# Side-chain replacements in a nanobody against a plasmid stabilisation system protein

The target was a plasmid stabilisation system protein from Bacillota.

Target sequence: MQLKLSKQAQKYLDSVDSNTRKKLYKALEQLSKLEGNIVKLKGTNNCYRYKIAHYRILFKWDKGDIMITVAEINTRTNIKY

Starting nanobody, numbered sequentially along the chain: EVQLLESGGGLVQPGGSLRLSCAASGFTFSKYDMSWVRQAPGKGPEWVSGIRHFITNPYYADSVKGRFTISRDNSKNTLYLQMNSLRAEDTAVYYCARVKPGGGLDDFDYRGQGTLVTVSS

Structure prediction before any mutation:
């Protein structure tokens, strides 16, 4: 599958150090395969959270779609839907 | 044997357009991130644009944003660079580059022979 990154996600990736950026791109590649620590967010329409270390990646995916939209990348551990 | 063969360079007037192509072979093209790098006479290499194999959003150097468009066709094992509104400072040899797995888009392990773009009145 393919990822489409939001402006926030792109800016976040540009703002982090090189080592962090490499970790996040590796996580995004796993996410493109729907692999890793993924949780469906309750009360939302096809919204999900991918967790890696202190980072959270919020994304939308309609089942059967070849496109995943990455909405946010944040460091907060208690982000609510 | 990884091979990258650039084409489409030439002499063009300022404000003109060119479309570069890069034919890739010897590896699974669809699984690699790819970039364009250029080198002007007497200068070091400059990263121009890149595209990751699993992300649809392309990436550009500030110097080319809004004028250049990178794309890829995995069915043809081909990388493209559409260059519009060309300026004299775009004169360079343009190289297609394969990005190292896990690397930044400016971190490549192979490049082609290059294709010369000359922008002159």
């Amino acid at each position: 599958m393919q990822l489409k990154l939001s402006k926030q996600a792109q800016k976040y990736l540009d703002s982090v150090d090189s080592n962090t950026r490499k970790k996040l791109y590796k996580a995004l590649e796993q996410l493109s395969k729907l692999e890793g620590n993924i949780v469906k967010l309750k009360g939302t329409n096809n919204c999900y959270r991918y967790k890696i270390a202190h980072y959270r990646i919020l994304f939308k995916w309609d089942k059967g779609d070849i496109m995943i939209t990455v909405a946010e990348i944040n460091t907060r551990t208690n982000i609510k839907y | 044997e990884v091979q990258l063969l650039e084409s489409g360079g030439g002499l063009v007037q300022p404000g003109g357009s060119l479309r570069l192509s890069c034919a890739a072979s010897g590896f699974t093209f669809s699984k690699y991130d790819m970039s364009w790098v250029r080198q002007a006479p007497g200068k070091g290499p400059e990263w121009v644009s890149g595209i990751r194999h699993f992300i649809t959003n392309p990436y550009y150097a500030d110097s080319v944003k809004g004028r250049f468009t990178i794309s890829r066709d995995n069915s043809k094992n081909t990388l493209y660079l559409q260059m519009n509104s060309l300026r004299a400072e775009d004169t360079a040899v343009y190289y297609c580059a394969r990005v190292k797995p896990g690397g930044g888009l400016d971190d490549f392990d192979y490049r082609g022979q290059g294709t010369l773009v000359t922008v002159s009145s």

All structures and binding outcomes here were computed rather than measured.

## Round 1: F54->P

The F54->P variant seemed, in the prediction, to bind far less strongly than the starting design. In the binder's CDR2, F54 had rested against target L3, L28, E29 and S32 and shared a backbone hydrogen bond with L3. The variant could not be placed reliably. Proline lacks both an aromatic ring and a backbone NH, and either absence may have mattered. F54 stayed.

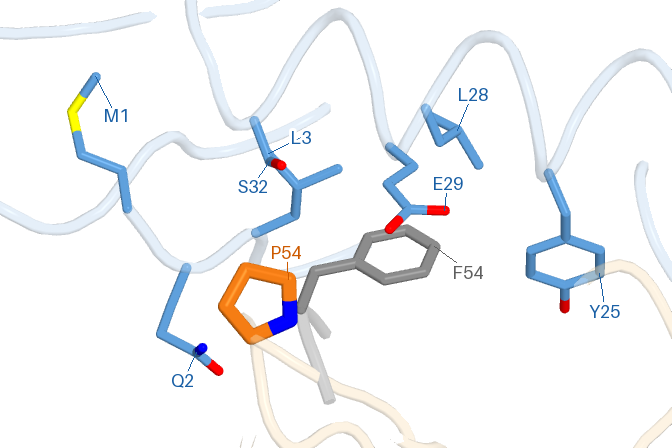
F54->P laid onto the earlier pose, with the old side chain gray, the new one orange and target residues, including L3, L28 and E29, blue. These views use one predicted model apiece and draw its polar contacts as dashes; the text goes by what most predictions agree on, which may be fewer bonds.

## Round 2: T56->V

With T56->V, binding was expected to increase over the starting design. This CDR2 threonine had touched Q2 and M67 on the target's strands. Valine kept those contacts and the backbone hydrogen bond to target L3, lost the hydroxyl's bond to L3, and reached target K4. Binder Y59 also settled against target Y25. Swapping a hydroxyl for a methyl preserves the branched shape, so nonpolar contact apparently served better here. V56 was carried forward.

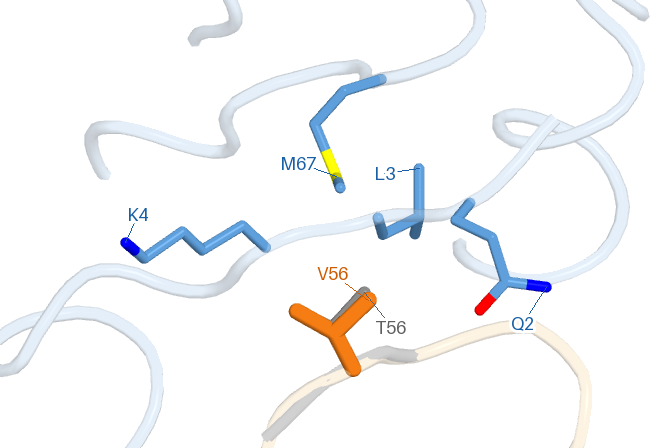
T56->V beside target Q2, L3, K4 and M67.

## Round 3: G104->L

Introduced into the best design so far, G104->L produced a predicted gain in binding. The CDR3 glycine had made no lasting contact, whereas leucine lay against S18, R21 and K22 on a target helix. Arginine and lysine have long hydrocarbon stems, which probably offered leucine a suitable surface. L104 was kept.

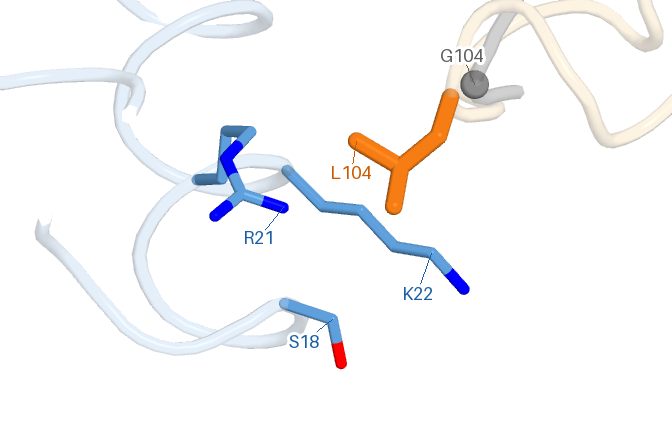
G104->L beside target S18, R21 and K22.

## Round 4: F54->I

The modelled complex bearing F54->I was far looser than with the best design so far. Isoleucine retained the backbone bond to target L3 and touched L28 and E29, but lost the packing against L3 and S32. Binder H53 and I55 also lost contacts, although binder R52 gained a salt bridge to target D14. A branched side chain seemed a poor substitute for a flat ring, and F54 remained.

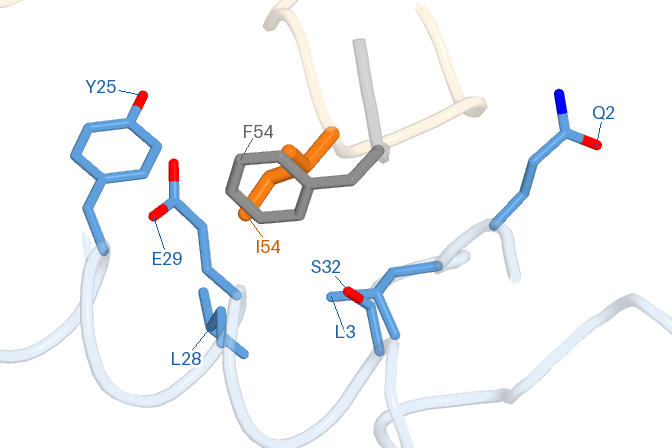
F54->I among target L3, Y25, L28, E29 and S32.

## Round 5: D107->E

D107->E was classed as enhancing predicted affinity. The CDR3 aspartate had only grazed target K22, while glutamate formed a salt bridge with it, plausibly because one extra methylene brought the charges within reach. Binder F54 also gained contact with target Y25. E107 was adopted.

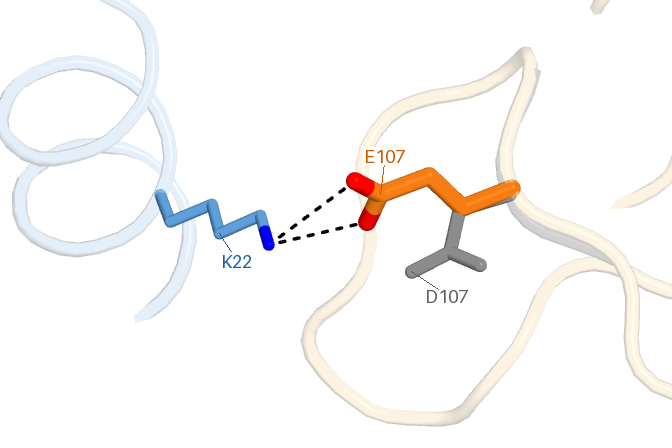
D107->E beside target K22.

## Round 6: F54->M

The F54->M variant appeared in the model to bind much less strongly than the best design so far. Methionine still met target L28 and E29, but lost L3, Y25 and S32, along with the backbone hydrogen bond. Hydrophobic character alone was apparently insufficient, and the replacement was dropped.

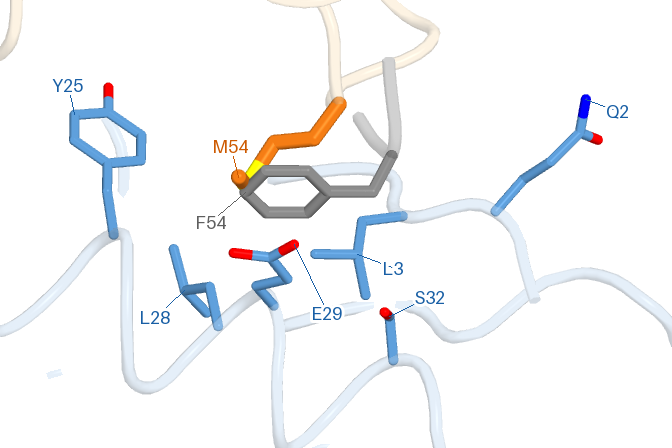
F54->M among target L3, Y25, L28, E29 and S32.

## Round 7: L104->D

After L104->D, binding was expected to stay about level. In place of leucine's packing along the target helix, aspartate made a hydrogen bond to S18 and a salt bridge to R21. These polar contacts may have roughly repaid the lost nonpolar ones. The design kept L104.

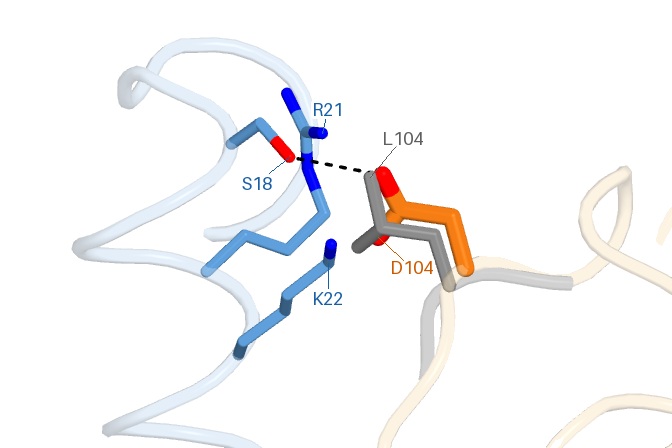
L104->D beside target S18, R21 and K22.

## Round 8: D33->S

Placed in the best design so far, D33->S produced essentially no change in predicted binding. Neither residue at this CDR1 position engaged the target steadily. Binder F54 lost its contact with target Y25, at no evident cost. D33 stayed.

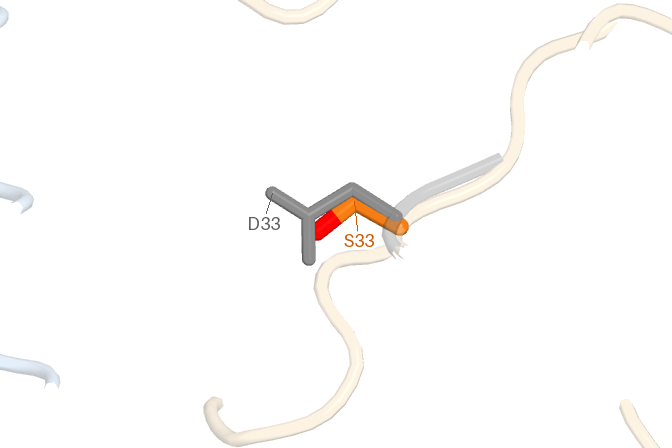
D33->S, with no target residue close enough to draw.

## Round 9: R52->Y and N57->D

The complex bearing R52->Y and N57->D was predicted to be tighter than with the best design so far. In CDR2, Y52 leaned on target Y25, as arginine had. N57 had touched target L5 and Q10 and hydrogen-bonded to the L5 backbone; D57 instead lay against target K4 and formed a salt bridge with it.

Nearby, binder H53, V56 and Y59 gained contacts while F54 and I55 lost some. The new charge pair was a plausible contributor, but neither replacement was tested alone. Both were carried forward.

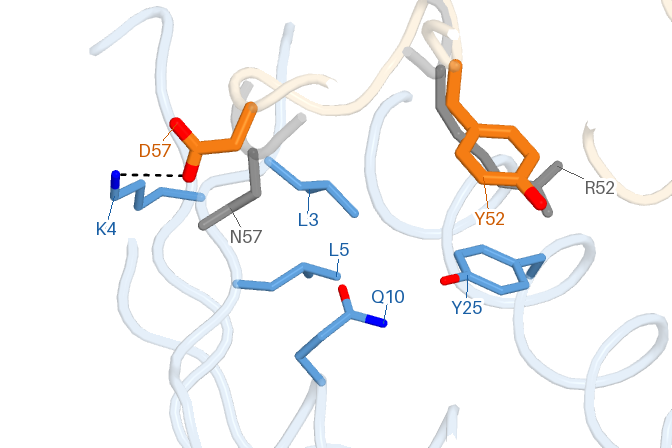
R52->Y and N57->D with target K4, L5, Q10 and Y25.

## Round 10: F54->H

F54->H was classed as sharply reducing computed affinity. Histidine preserved the backbone bond to target L3 and touched E29 and S32, but gave up phenylalanine's contacts with Y25 and L28. Its smaller, more polar ring probably suited those hydrophobic side chains poorly. F54 was retained.

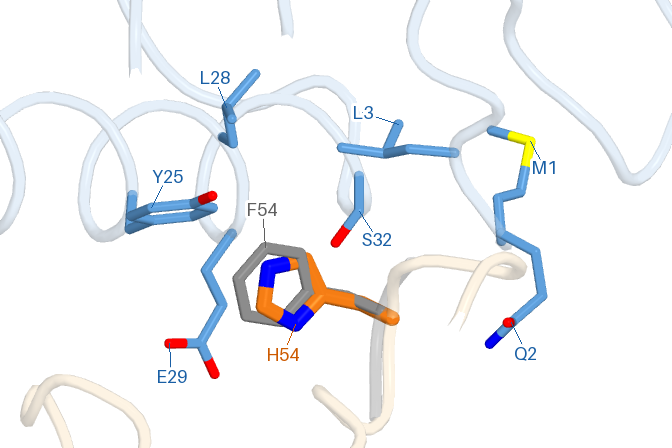
F54->H among target L3, Y25, L28, E29 and S32.

## Round 11: F54->N

It seemed from the prediction that the F54->N variant bound far less strongly than the best design so far. Asparagine kept the backbone bond and added a hydrogen bond to target E29, but the ring's packing against Y25, L28 and E29 vanished. Binder Y59 also let go of target Q10. The new polar bond apparently could not compensate, and the variant was set aside.

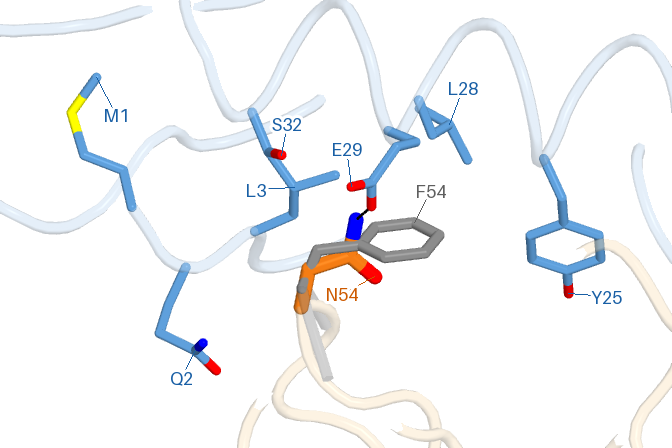
F54->N among target L3, Y25, L28 and E29.

## Round 12: F54->T

Once F54->T was made, binding was expected to fall steeply. Threonine held the backbone bond to target L3, but its side chain met only S32, and binder H53 lost its hold on target E29. This again suggested that backbone pairing needed the support of a large ring against the target helix. F54 stayed.

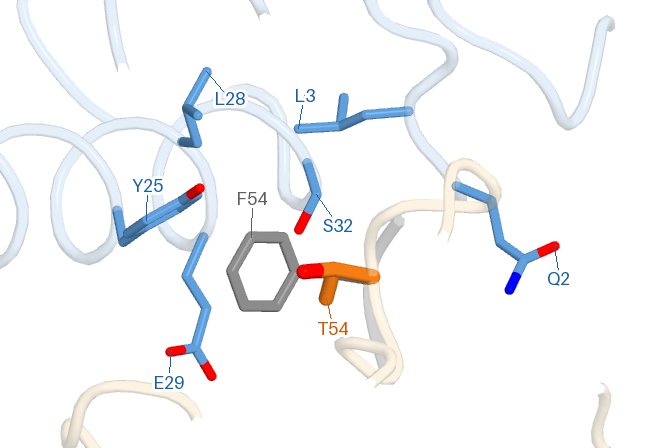
F54->T among target L3, L28, E29 and S32.

## Round 13: F108->L

Introduced into the best design so far, F108->L left modelled binding about the same. Neither side chain at this CDR3 position made a persistent target contact, which probably explained why this phenylalanine was dispensable. The replacement was not adopted.

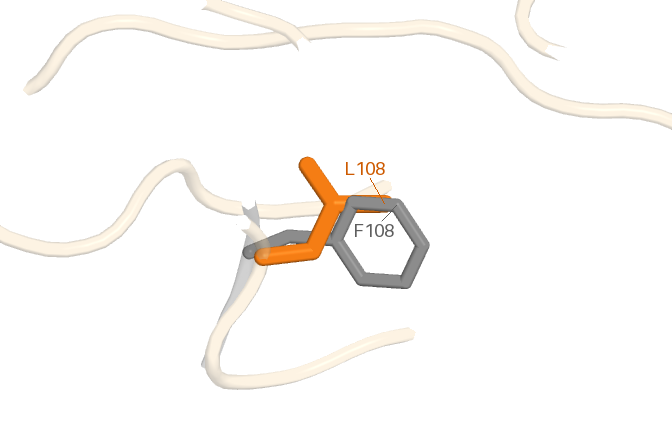
F108->L, with no target residue near enough to show.

## Round 14: Y52->V

The complex bearing Y52->V was predicted to be about as tight as with the best design so far. Valine lost the contact with target Y25, while binder F54 regained target L3 and S32. The tyrosine ring thus appeared inessential, perhaps because its neighbours adjusted. Y52 remained.

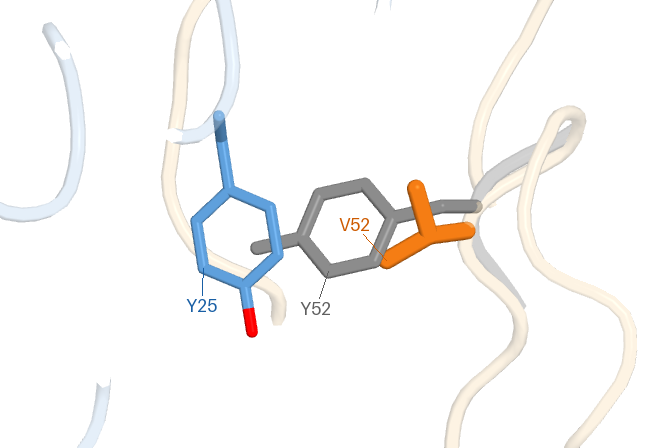
Y52->V near target Y25.

## Round 15: F54->N and V56->L

Together, F54->N and V56->L were classed as greatly reducing predicted affinity. Both original residues had paired with the backbone of target L3, and the variant yielded no dependable pose. F54->N had been very damaging alone, so leucine's own effect could not be read. Neither was kept.

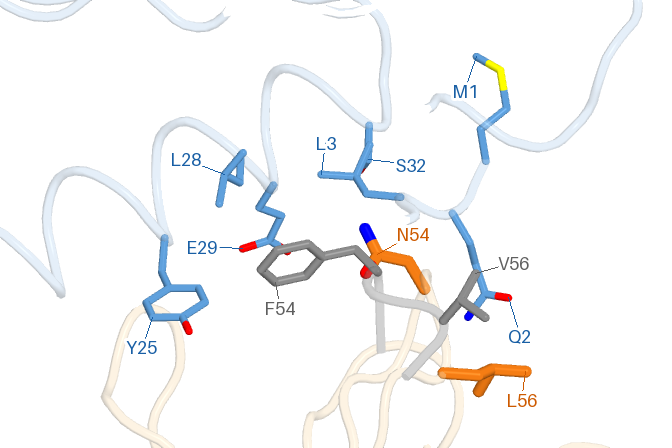
F54->N and V56->L laid onto the earlier pose, near target Q2, L3, Y25 and L28.

## Round 16: L104->Y

The L104->Y variant seemed, by computation, to bind much less strongly than the best design so far. Tyrosine still touched target S18, R21 and K22 and added a hydrogen bond to the S18 backbone. However, target Y25, which leucine had by then reached, lost contact with both this position and binder F54. The bulky ring may have disturbed the fit, though the contacts did not fully explain so large a loss. L104 stayed.

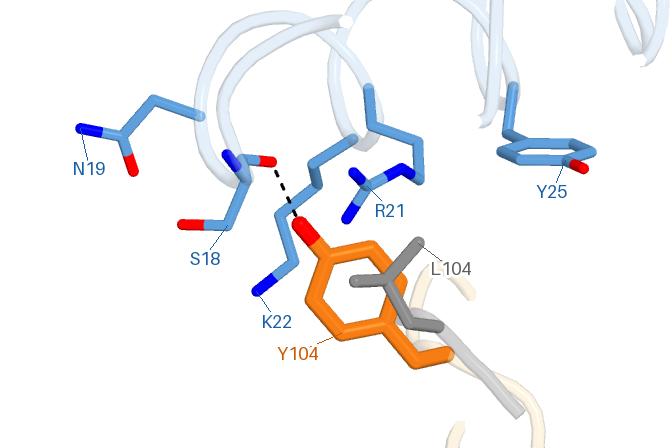
L104->Y beside target S18, R21, K22 and Y25.

## Round 17: V56->W and Y59->Q

With V56->W and Y59->Q, binding was expected to drop far below that of the best design so far. Binder V56 had fitted against target Q2, L3 and M67, and binder Y59 had hydrogen-bonded to target Q10 and Y25. No trustworthy pose emerged. Tryptophan may have crowded the strand, or glutamine may have fallen short of tyrosine's partners, but the effects were inseparable. Both were discarded.

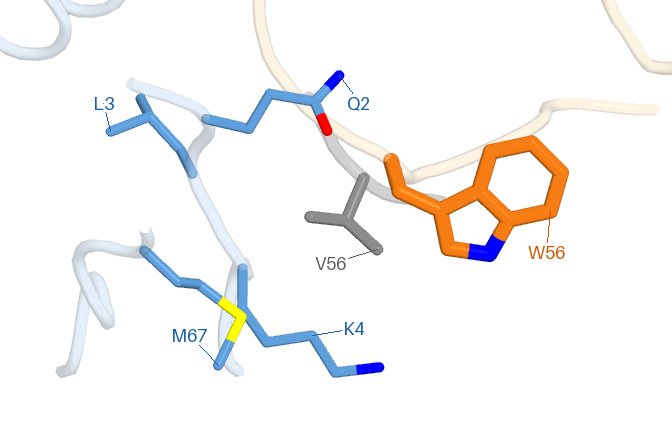
V56->W laid onto the earlier pose, beside target Q2, L3, K4 and M67.

## Round 18: V56->T and L104->G

Introduced together, V56->T and L104->G produced a large loss in predicted binding. Threonine recovered its extra hydrogen bond to target L3 but lost valine's packing against Q2, L3 and M67. Glycine merely brushed target K22, giving up leucine's broad contact with the helix. The result agreed with rounds 2 and 3, and neither reversal was kept.

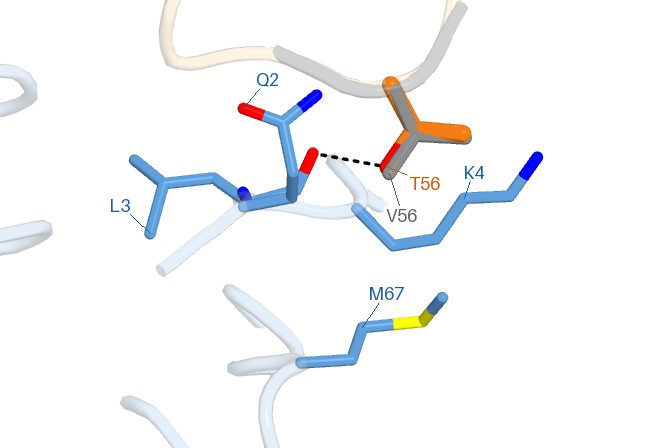
V56->T beside target Q2, L3, K4 and M67.

## The best design and what the target wants

The best design overall came from round 9 and carried R52->Y, T56->V, N57->D, G104->L and D107->E. It was predicted to bind far better than the start, with a confidently modelled interface.

Final sequence: EVQLLESGGGLVQPGGSLRLSCAASGFTFSKYDMSWVRQAPGKGPEWVSGIYHFIVDPYYADSVKGRFTISRDNSKNTLYLQMNSLRAEDTAVYYCARVKPGGLLDEFDYRGQGTLVTVSS

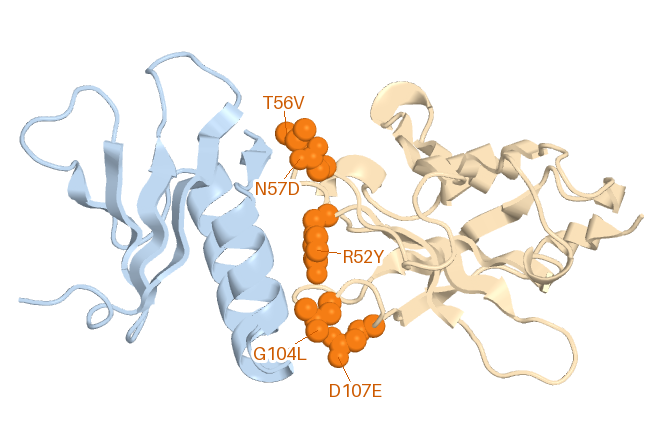
The whole final complex, with the target pale blue, the binder pale orange and side chains that differ from the start as orange spheres.

The predictions favored a CDR2 that paired with the backbone of target L3 through binder positions 54 and 56. They preferred phenylalanine at 54, against target Y25, L28 and E29, and a compact, nonpolar valine at 56. Binder H53, I55 and Y59 supplied surrounding contacts but were never varied alone. Binder D57 paired with target K4, although its benefit was seen only alongside a change at 52, where tyrosine and valine fared alike.

In CDR3, the predictions favored glutamate at 107, long enough to reach target K22, and a medium-sized side chain at 104, either leucine or aspartate. The replacements at binder positions 33 and 108 made little difference. The choices to avoid, by these predictions, were glycine or tyrosine at 104, the combination of W56 and Q59, and above all the loss of F54, where every substitute tried fared far worse.